# Reshaping a nanobody against a Colossusvirus elongation factor domain

A histidine on one strand of the target sits amid the nanobody's first two binding loops, offering a ring to lean against and a hydrogen-bonding partner. The target is a Colossusvirus protein containing a translation elongation factor EFTs/EF1B dimerisation domain. All structures and binding effects described here come from computation, not measurement.

Target sequence: MSVGRISTYTHSDKITPNKGAAVVKVTCQTDFAAKTDEFIAFADKVAKFSFASLVVAGDISGWKQVIESFPDLEEERQALSKTLKETVTVEDIVILTL

Starting nanobody: QVQLVESGGGLVQPGGSLRLSCAASGSISSFRLMGWYRQAPGKQRELVAHILDDVIINYADSVKGRFTISRDNAKNTVYLQMNSLKPEDTAVYYCNEKAYYSGRRGRVRGTIYESWGQGTQVTVSS

This is the structural model for those sequences.
Amino acid sequence: MSVGRISTYTHSDKITPNKGAAVVKVTCQTDFAAKTDEFIAFADKVAKFSFASLVVAGDISGWKQVIESFPDLEEERQALSKTLKETVTVEDIVILTL
Amino acid sequence: QVQLVESGGGLVQPGGSLRLSCAASGSISSFRLMGWYRQAPGKQRELVAHILDDVIINYADSVKGRFTISRDNAKNTVYLQMNSLKPEDTAVYYCNEKAYYSGRRGRVRGTIYESWGQGTQVTVSS
């Protein structure tokens, strides 16, 4: 069983609500780490920017493609892993669009 | 086919401000990423800022805190407010749009249409 967070981002614009969504699985080792504000904020940011990376790249095959579009996210993942003294991993990314 | 028209470039002293505009025409959007790139003489074109629809914003490190991107969806226009300008900001600034259209099954690779503006010169000099 994995420890971490499932984060979701629903993309709307002013004309069309709920026109896309991203769901991401971000893992670590302890429930305490997973409940920190820093971990939650990172996981939520991963959901949001994974959606954006679809528009940058046209396809999403995983974390490697997200960080090609947004390299700062990999720096943030590594910094968070160091701060928490745990391995923070982005495991799965699923995107749906209308 | 989308056409992008930039305006607002010019000559300004260090510490000054400029506001760039980019109006898009002929566009029917699904998901639209609009933004600004710049190219100084002898250098590669680099991202300055982009915005997905009016929600997701990203900036190059070199401009964070000084530049602000925004979008007026009613006018289909993106703006770049450039404050605290430095000589290093001297470049031709290009508007860019990537428009993403979903594949038939939603998880199948979609199609991206990319368009570039003609560019507008920004010169920061005493």
């Amino acid at each position: 069983m994995s420890v971490g967070r499932i984060s979701t981002y629903t993309h709307s614009d002013k004309i069309t609500p709920n026109k896309g969504a991203a769901v991401v699985k971000v893992t670590c080792q302890t429930d305490f780490a997973a409940k920190t504000d820093e971990f939650i904020a990172f996981a939520d940011k991963v959901a949001k920017f994974s959606f954006a990376s679809l528009v940058v790249a046209g396809d999403i095959s995983g974390w490697k493609q997200v960080i090609e579009s947004f390299p700062d996210l990999e720096e943030e993942r590594q910094a968070l892993s160091k701060t928490l003294k745990e391995t923070v991993t982005v495991e799965d990314i699923v995107i749906l669009t209308l | 086919q989308v056409q992008l028209v930039e305006s607002g470039g010019g000559l300004v002293q260090p510490g000054g401000s400029l506001r760039l505009s980019c109006a898009a025409s002929g566009s029917i959007s699904s998901f639209r990423l609009m933004g600004w790139y710049r190219q100084a003489p002898g250098k590669q074109r680099e991202l300055v800022a982009h915005i997905l629809d009016d929600v997701i914003i990203n900036y190059a490190d070199s401009v964070k805190g000084r530049f602000t991107i925004s979008r007026d969806n009613a006018k289909n226009t993106v703006y770049l407010q450039m404050n605290s300008l430095k000589p290093e900001d001297t470049a031709v600034y290009y508007c860019n749009e990537k428009a993403y259209y979903s594949g038939r099954r939603g998880r199948v690779r979609g199609t991206i249409y990319e368009s570039w503006g003609q560019g507008t010169q920004v010169t920061v000099s005493s």

Numbering is sequential along each chain rather than by an antibody scheme. The histidine is the target's His11, contacted by the binder's Phe31 in CDR1 and Leu52, Asp53 and Val55 in CDR2. Each trial makes one or two swaps in the parent, the best design so far.

## Trial 1: V108G

With V108G in CDR3, predicted binding is stronger. The valine has no steady contact, and the glycine only grazes the target, but its neighbours gain backbone hydrogen bonds: binder Gly106 to target Thr97, and binder Arg109 to target Gly58. Glycine probably allows a loop shape that brings the main chains together. This design becomes the parent.

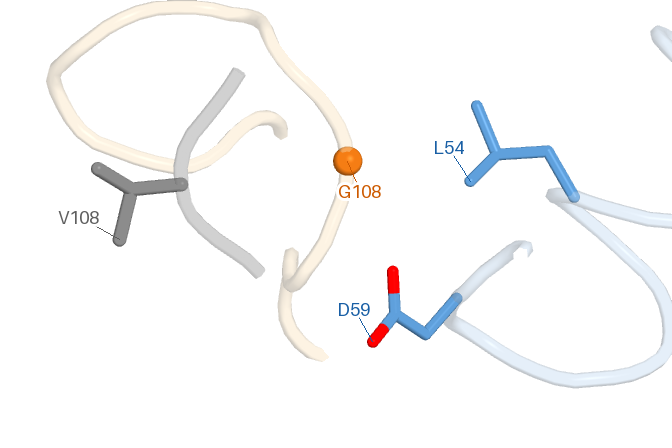
V108G beside target Leu54 and Asp59, with the old binder laid onto the new pose, the old side chain gray, the new residue orange and target residues blue. The close-ups each come from a single predicted structure, whose polar contacts are dashed; the text goes by what most predictions agree on, which may be fewer bonds.

## Trial 2: F31Y

F31Y in CDR1 leaves predicted binding essentially unchanged. The ring still rests against target His11, Lys19, Phe51 and Thr97. Tyrosine adds hydrogen bonds to the backbone of target Lys19 and Leu98 but loses target Val55, and CDR2 contacts shift, so gains and losses may cancel. The parent stays.

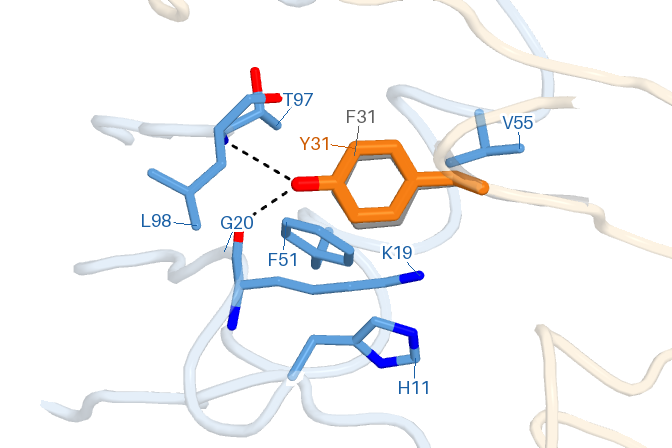
F31Y among target His11, Lys19, Phe51, Val55, Thr97 and Leu98.

## Trial 3: L33T and G108W

The design with L33T and G108W is predicted to bind far worse. In CDR1, the smaller, more polar threonine retains little of leucine's contact with target Val56. Tryptophan finds no steady partner and removes glycine's flexibility from CDR3. Either could be responsible, and neither is kept.

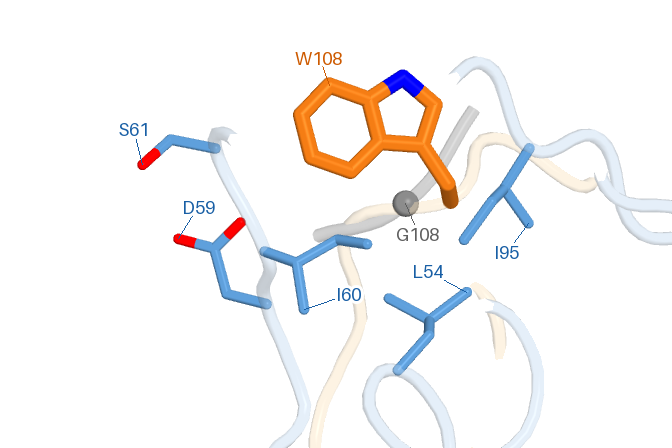
G108W near target Leu54, Asp59 and Ile95.

## Trial 4: G108A and I112V

Combining G108A and I112V in CDR3 weakens predicted binding. Alanine reaches target Leu54, while the shorter valine loosens contact with target Ala57 and Gly58. Binder Lys98 and Arg109 lose hydrogen bonds to the target backbone, which may outweigh the new contact. Both swaps are dropped.

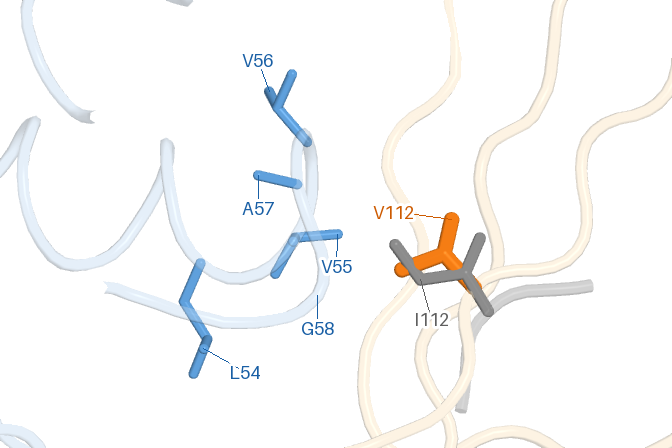
I112V beside the target stretch from Leu54 to Gly58.

## Trial 5: S30R and I112V

For S30R with I112V, predicted binding is about the same. Arginine in CDR1 keeps serine's backbone hydrogen bond to target Lys19 and adds nothing. Valine merely skims target Leu54 through Gly58, and binder Lys98 again loses its bond to target Val56. The parent is retained.

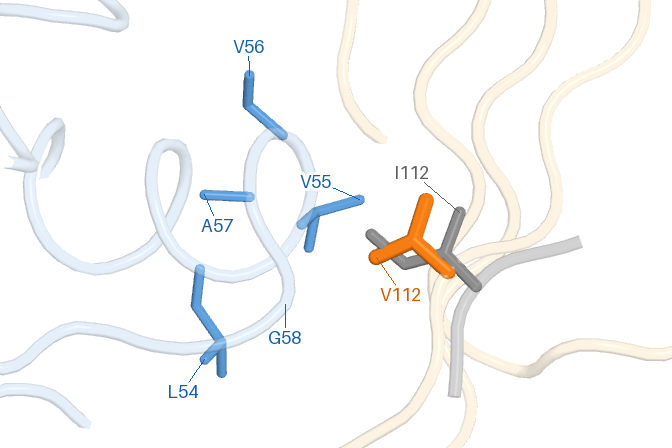
I112V facing target Leu54, Val55, Val56, Ala57 and Gly58.

## Trial 6: F31Y and N58D

Together, F31Y and N58D are predicted to bind better. Tyrosine makes its two hydrogen bonds to the target backbone, this time keeping target Val55. In CDR2, residue 58 moves from target Phe70 to Phe49, and binder Ile57 gains contacts with target Lys48 and Phe49.

Since F31Y alone was neutral, the gain probably needs N58D, by itself or in combination. Aspartate forms no salt bridge, so a reseating of CDR2 is the likelier explanation. Both swaps enter the parent.

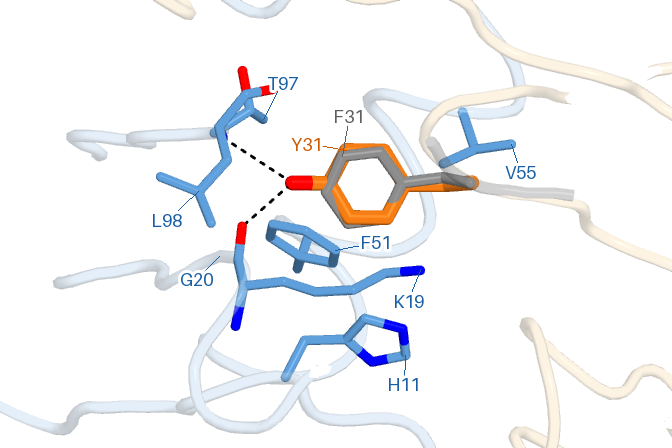
F31Y with target His11, Lys19, Phe51, Val55, Thr97 and Leu98.

## Trial 7: A99V

A99V in CDR3 gives weaker predicted binding. Neither residue steadily touches the target, so the contacts offer no explanation. The branched side chain might disturb the loop's base. Alanine stays.

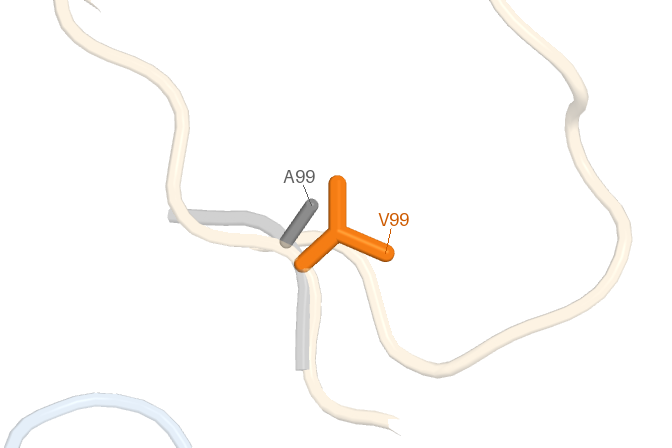
A99V, with no target residue close enough to be drawn.

## Trial 8: S30R

On its own, S30R makes no appreciable difference to predicted binding. The backbone bond to target Lys19 persists and the long side chain reaches target Leu98, but binder Tyr31 loses target Val55. The position seems tolerant, and the parent stands.

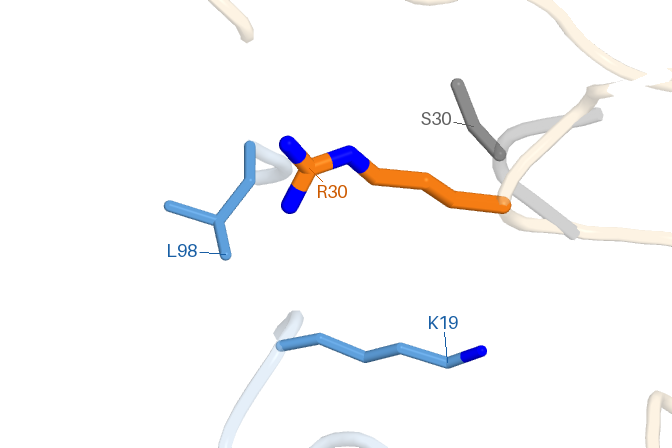
S30R near target Lys19 and Leu98.

## Trial 9: L52F and D58Y

Predicted binding is much weaker with L52F and D58Y in CDR2. Phenylalanine meets the same target residues as leucine: His11, Phe51, Ala52 and Val55. Tyrosine gives up target Phe49 and just brushes Phe70. CDR1 also shifts, breaking the bond from binder Ser30 to target Lys19. The added bulk may displace the loops, though the two swaps cannot be separated. Both are discarded.

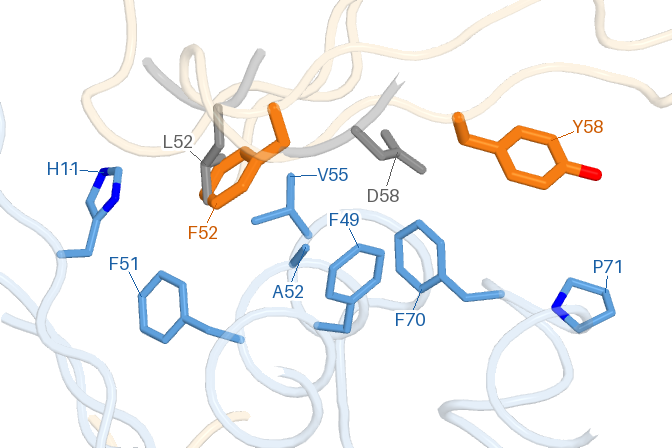
L52F and D58Y with target His11, Phe49, Phe51, Ala52, Val55 and Phe70.

## Trial 10: Y100W and R107E

The CDR3 pair Y100W and R107E is predicted to bind worse. Tryptophan keeps target Leu54 and Val55 but exchanges Gly58 for Thr97, while glutamate loses arginine's contact with target Leu96. Binder Ser102 and Gly106 both lose their hydrogen bonds to target Thr97, perhaps because the larger ring crowds them. The parent is unchanged.

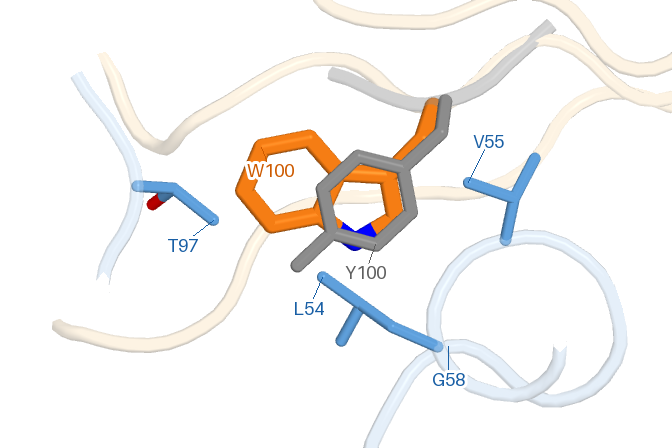
Y100W among target Leu54, Val55, Gly58 and Thr97.

## Trial 11: L33R and D54E

L33R with D54E makes predicted binding far weaker. In the parent, binder Leu33 lies against target Val55, and binder Asp54 in CDR2 touches target Asp13 and hydrogen-bonds to the Lys14 backbone. The variant cannot be placed reliably, so its contacts are unknown. A charge against a hydrophobic helix face is a plausible cause, but the longer acid may contribute. Neither swap survives.

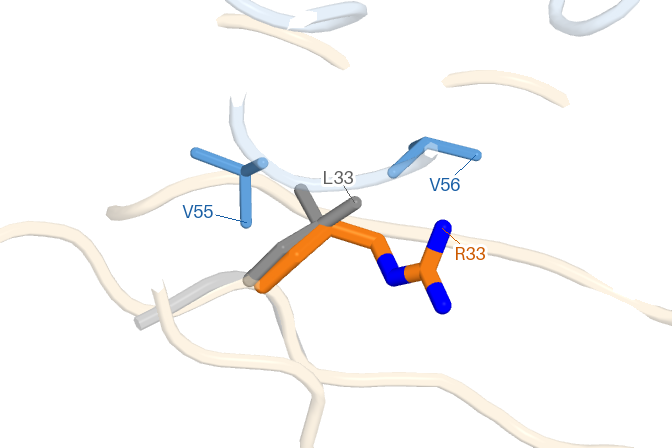
L33R near target Val55 and Val56.

## Trial 12: G108A

With G108A alone, the nanobody is predicted to bind worse. Glycine grazes target Gly58 and Asp59, whereas alanine has no steady contact, and binder Gly106 loses its bonds to target Thr97. Even a methyl group seems to hinder the loop's fit, consistent with the valine and tryptophan designs. Glycine remains.

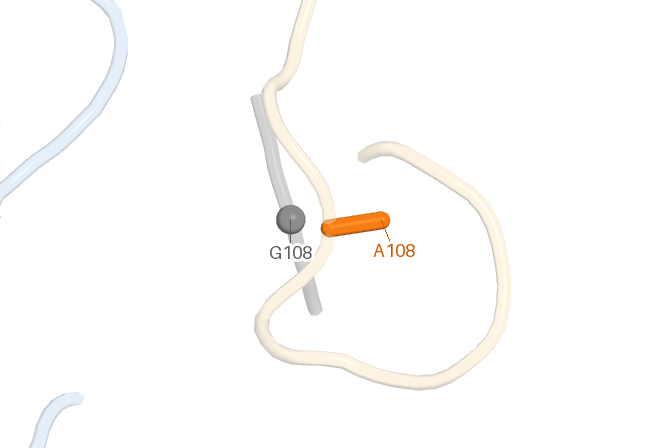
G108A, with no target residue within drawing range.

## Trial 13: Y31L and G110I

Predicted binding becomes much weaker with Y31L and G110I. Leucine removes the ring and hydroxyl that engage the pocket beside target His11. Isoleucine replaces a CDR3 glycine whose backbone bonds to target Gly58, probably restricting that turn. No trustworthy pose emerges, and either change could be the cause. Both are set aside.

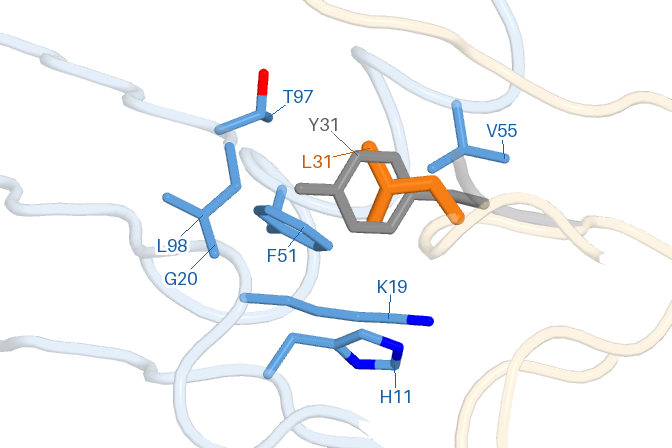
Y31L among target His11, Lys19, Phe51, Val55, Thr97 and Leu98.

## Trial 14: S30R and I112V

On the parent carrying Tyr31 and Asp58, S30R and I112V strengthen predicted binding. Arginine keeps the bond to target Lys19 and touches Leu98, which it did not reach in trial 5. Valine trades isoleucine's firmer hold on target Ala57 and Gly58 for light contact along Leu54 through Gly58.

S30R alone was neutral on this parent, pointing to valine or the combination, though the contacts do not clearly explain the gain. The same pair was neutral earlier, so the background appears to matter. Both are carried forward.

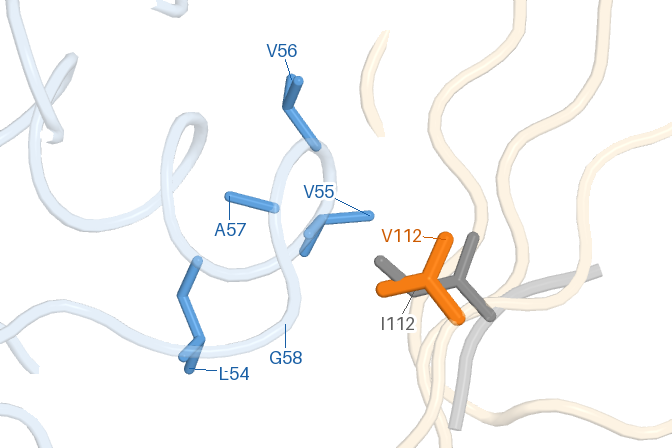
I112V alongside target Leu54 through Gly58.

## Trial 15: Y31F and S102P

Introducing Y31F and S102P leads to weaker predicted binding. Phenylalanine keeps the ring contacts but cannot hydrogen-bond to the backbone of target Lys19 and Leu98. Proline in CDR3 forfeits serine's bonds to target Thr97 and Leu98. Losing both hydroxyls probably loosens the grip on the target's C-terminus, so the parent stays.

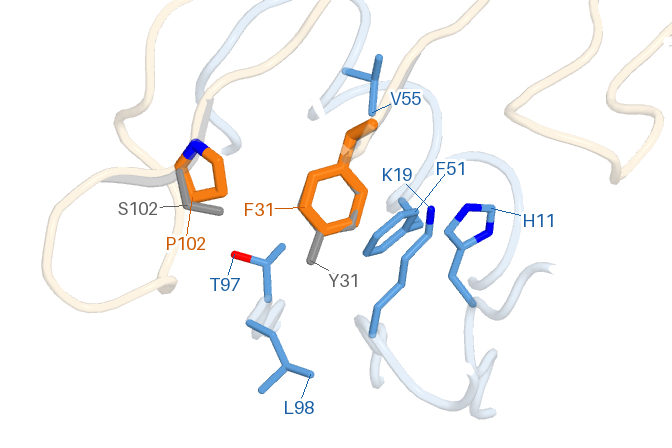
Y31F and S102P with target His11, Lys19, Phe51, Thr97 and Leu98.

## Trial 16: S102G and V112L

A design carrying S102G and V112L is predicted to bind much worse. Glycine loses serine's bonds to target Thr97 and Leu98. Leucine sits more firmly against target Ala57 and Gly58, yet binder Arg109 loses its backbone bond to that glycine. The missing hydroxyl and the extra bulk may both cost something, and neither swap is adopted.

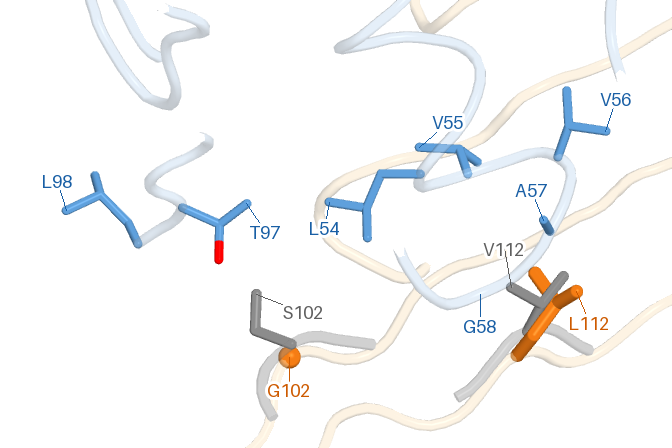
V112L and S102G near target Leu54 through Gly58, Thr97 and Leu98.

## The resulting design

The best design is that of trial 14, carrying S30R, F31Y, N58D, V108G and I112V. It is predicted to bind far better than the starting nanobody, with a confidently modelled interface.

Final nanobody: QVQLVESGGGLVQPGGSLRLSCAASGSISRYRLMGWYRQAPGKQRELVAHILDDVIIDYADSVKGRFTISRDNAKNTVYLQMNSLKPEDTAVYYCNEKAYYSGRRGRGRGTVYESWGQGTQVTVSS

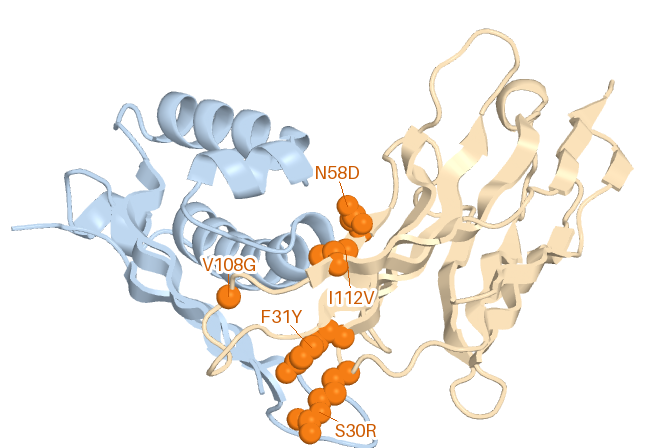
The final complex, with the target pale blue, the binder pale orange and side chains that differ from the start as orange spheres.

## What this target wants

The predictions favor an aromatic ring at binder position 31, against target His11, Lys19, Phe51 and Thr97, with tyrosine adding bonds to the backbone. Binder Asp53 complements it by hydrogen-bonding to target His11 and pairing with Lys19, although it was never varied. The helix around target Phe49 and Val55 is covered by binder Leu33, Leu52, Ile57 and Tyr100, with Asp58 alongside.

In CDR3, they favor a small hydroxyl at 102 for target Thr97 and Leu98, and main-chain bonds from binder Gly106, Arg109 and Gly110 to target Thr97 and Gly58. Glycine at 108 appears to enable that fit. Arg30 and Val112 help as a pair, and only in the later background.

The predictions argue against a side chain at 108 and against valine at 99. Less certainly, because these swaps came in pairs, they disfavor polar or charged residues at 33, larger rings or added bulk at 52, 58, 100 and 110, and loss of the ring at 31 or the hydroxyl at 102.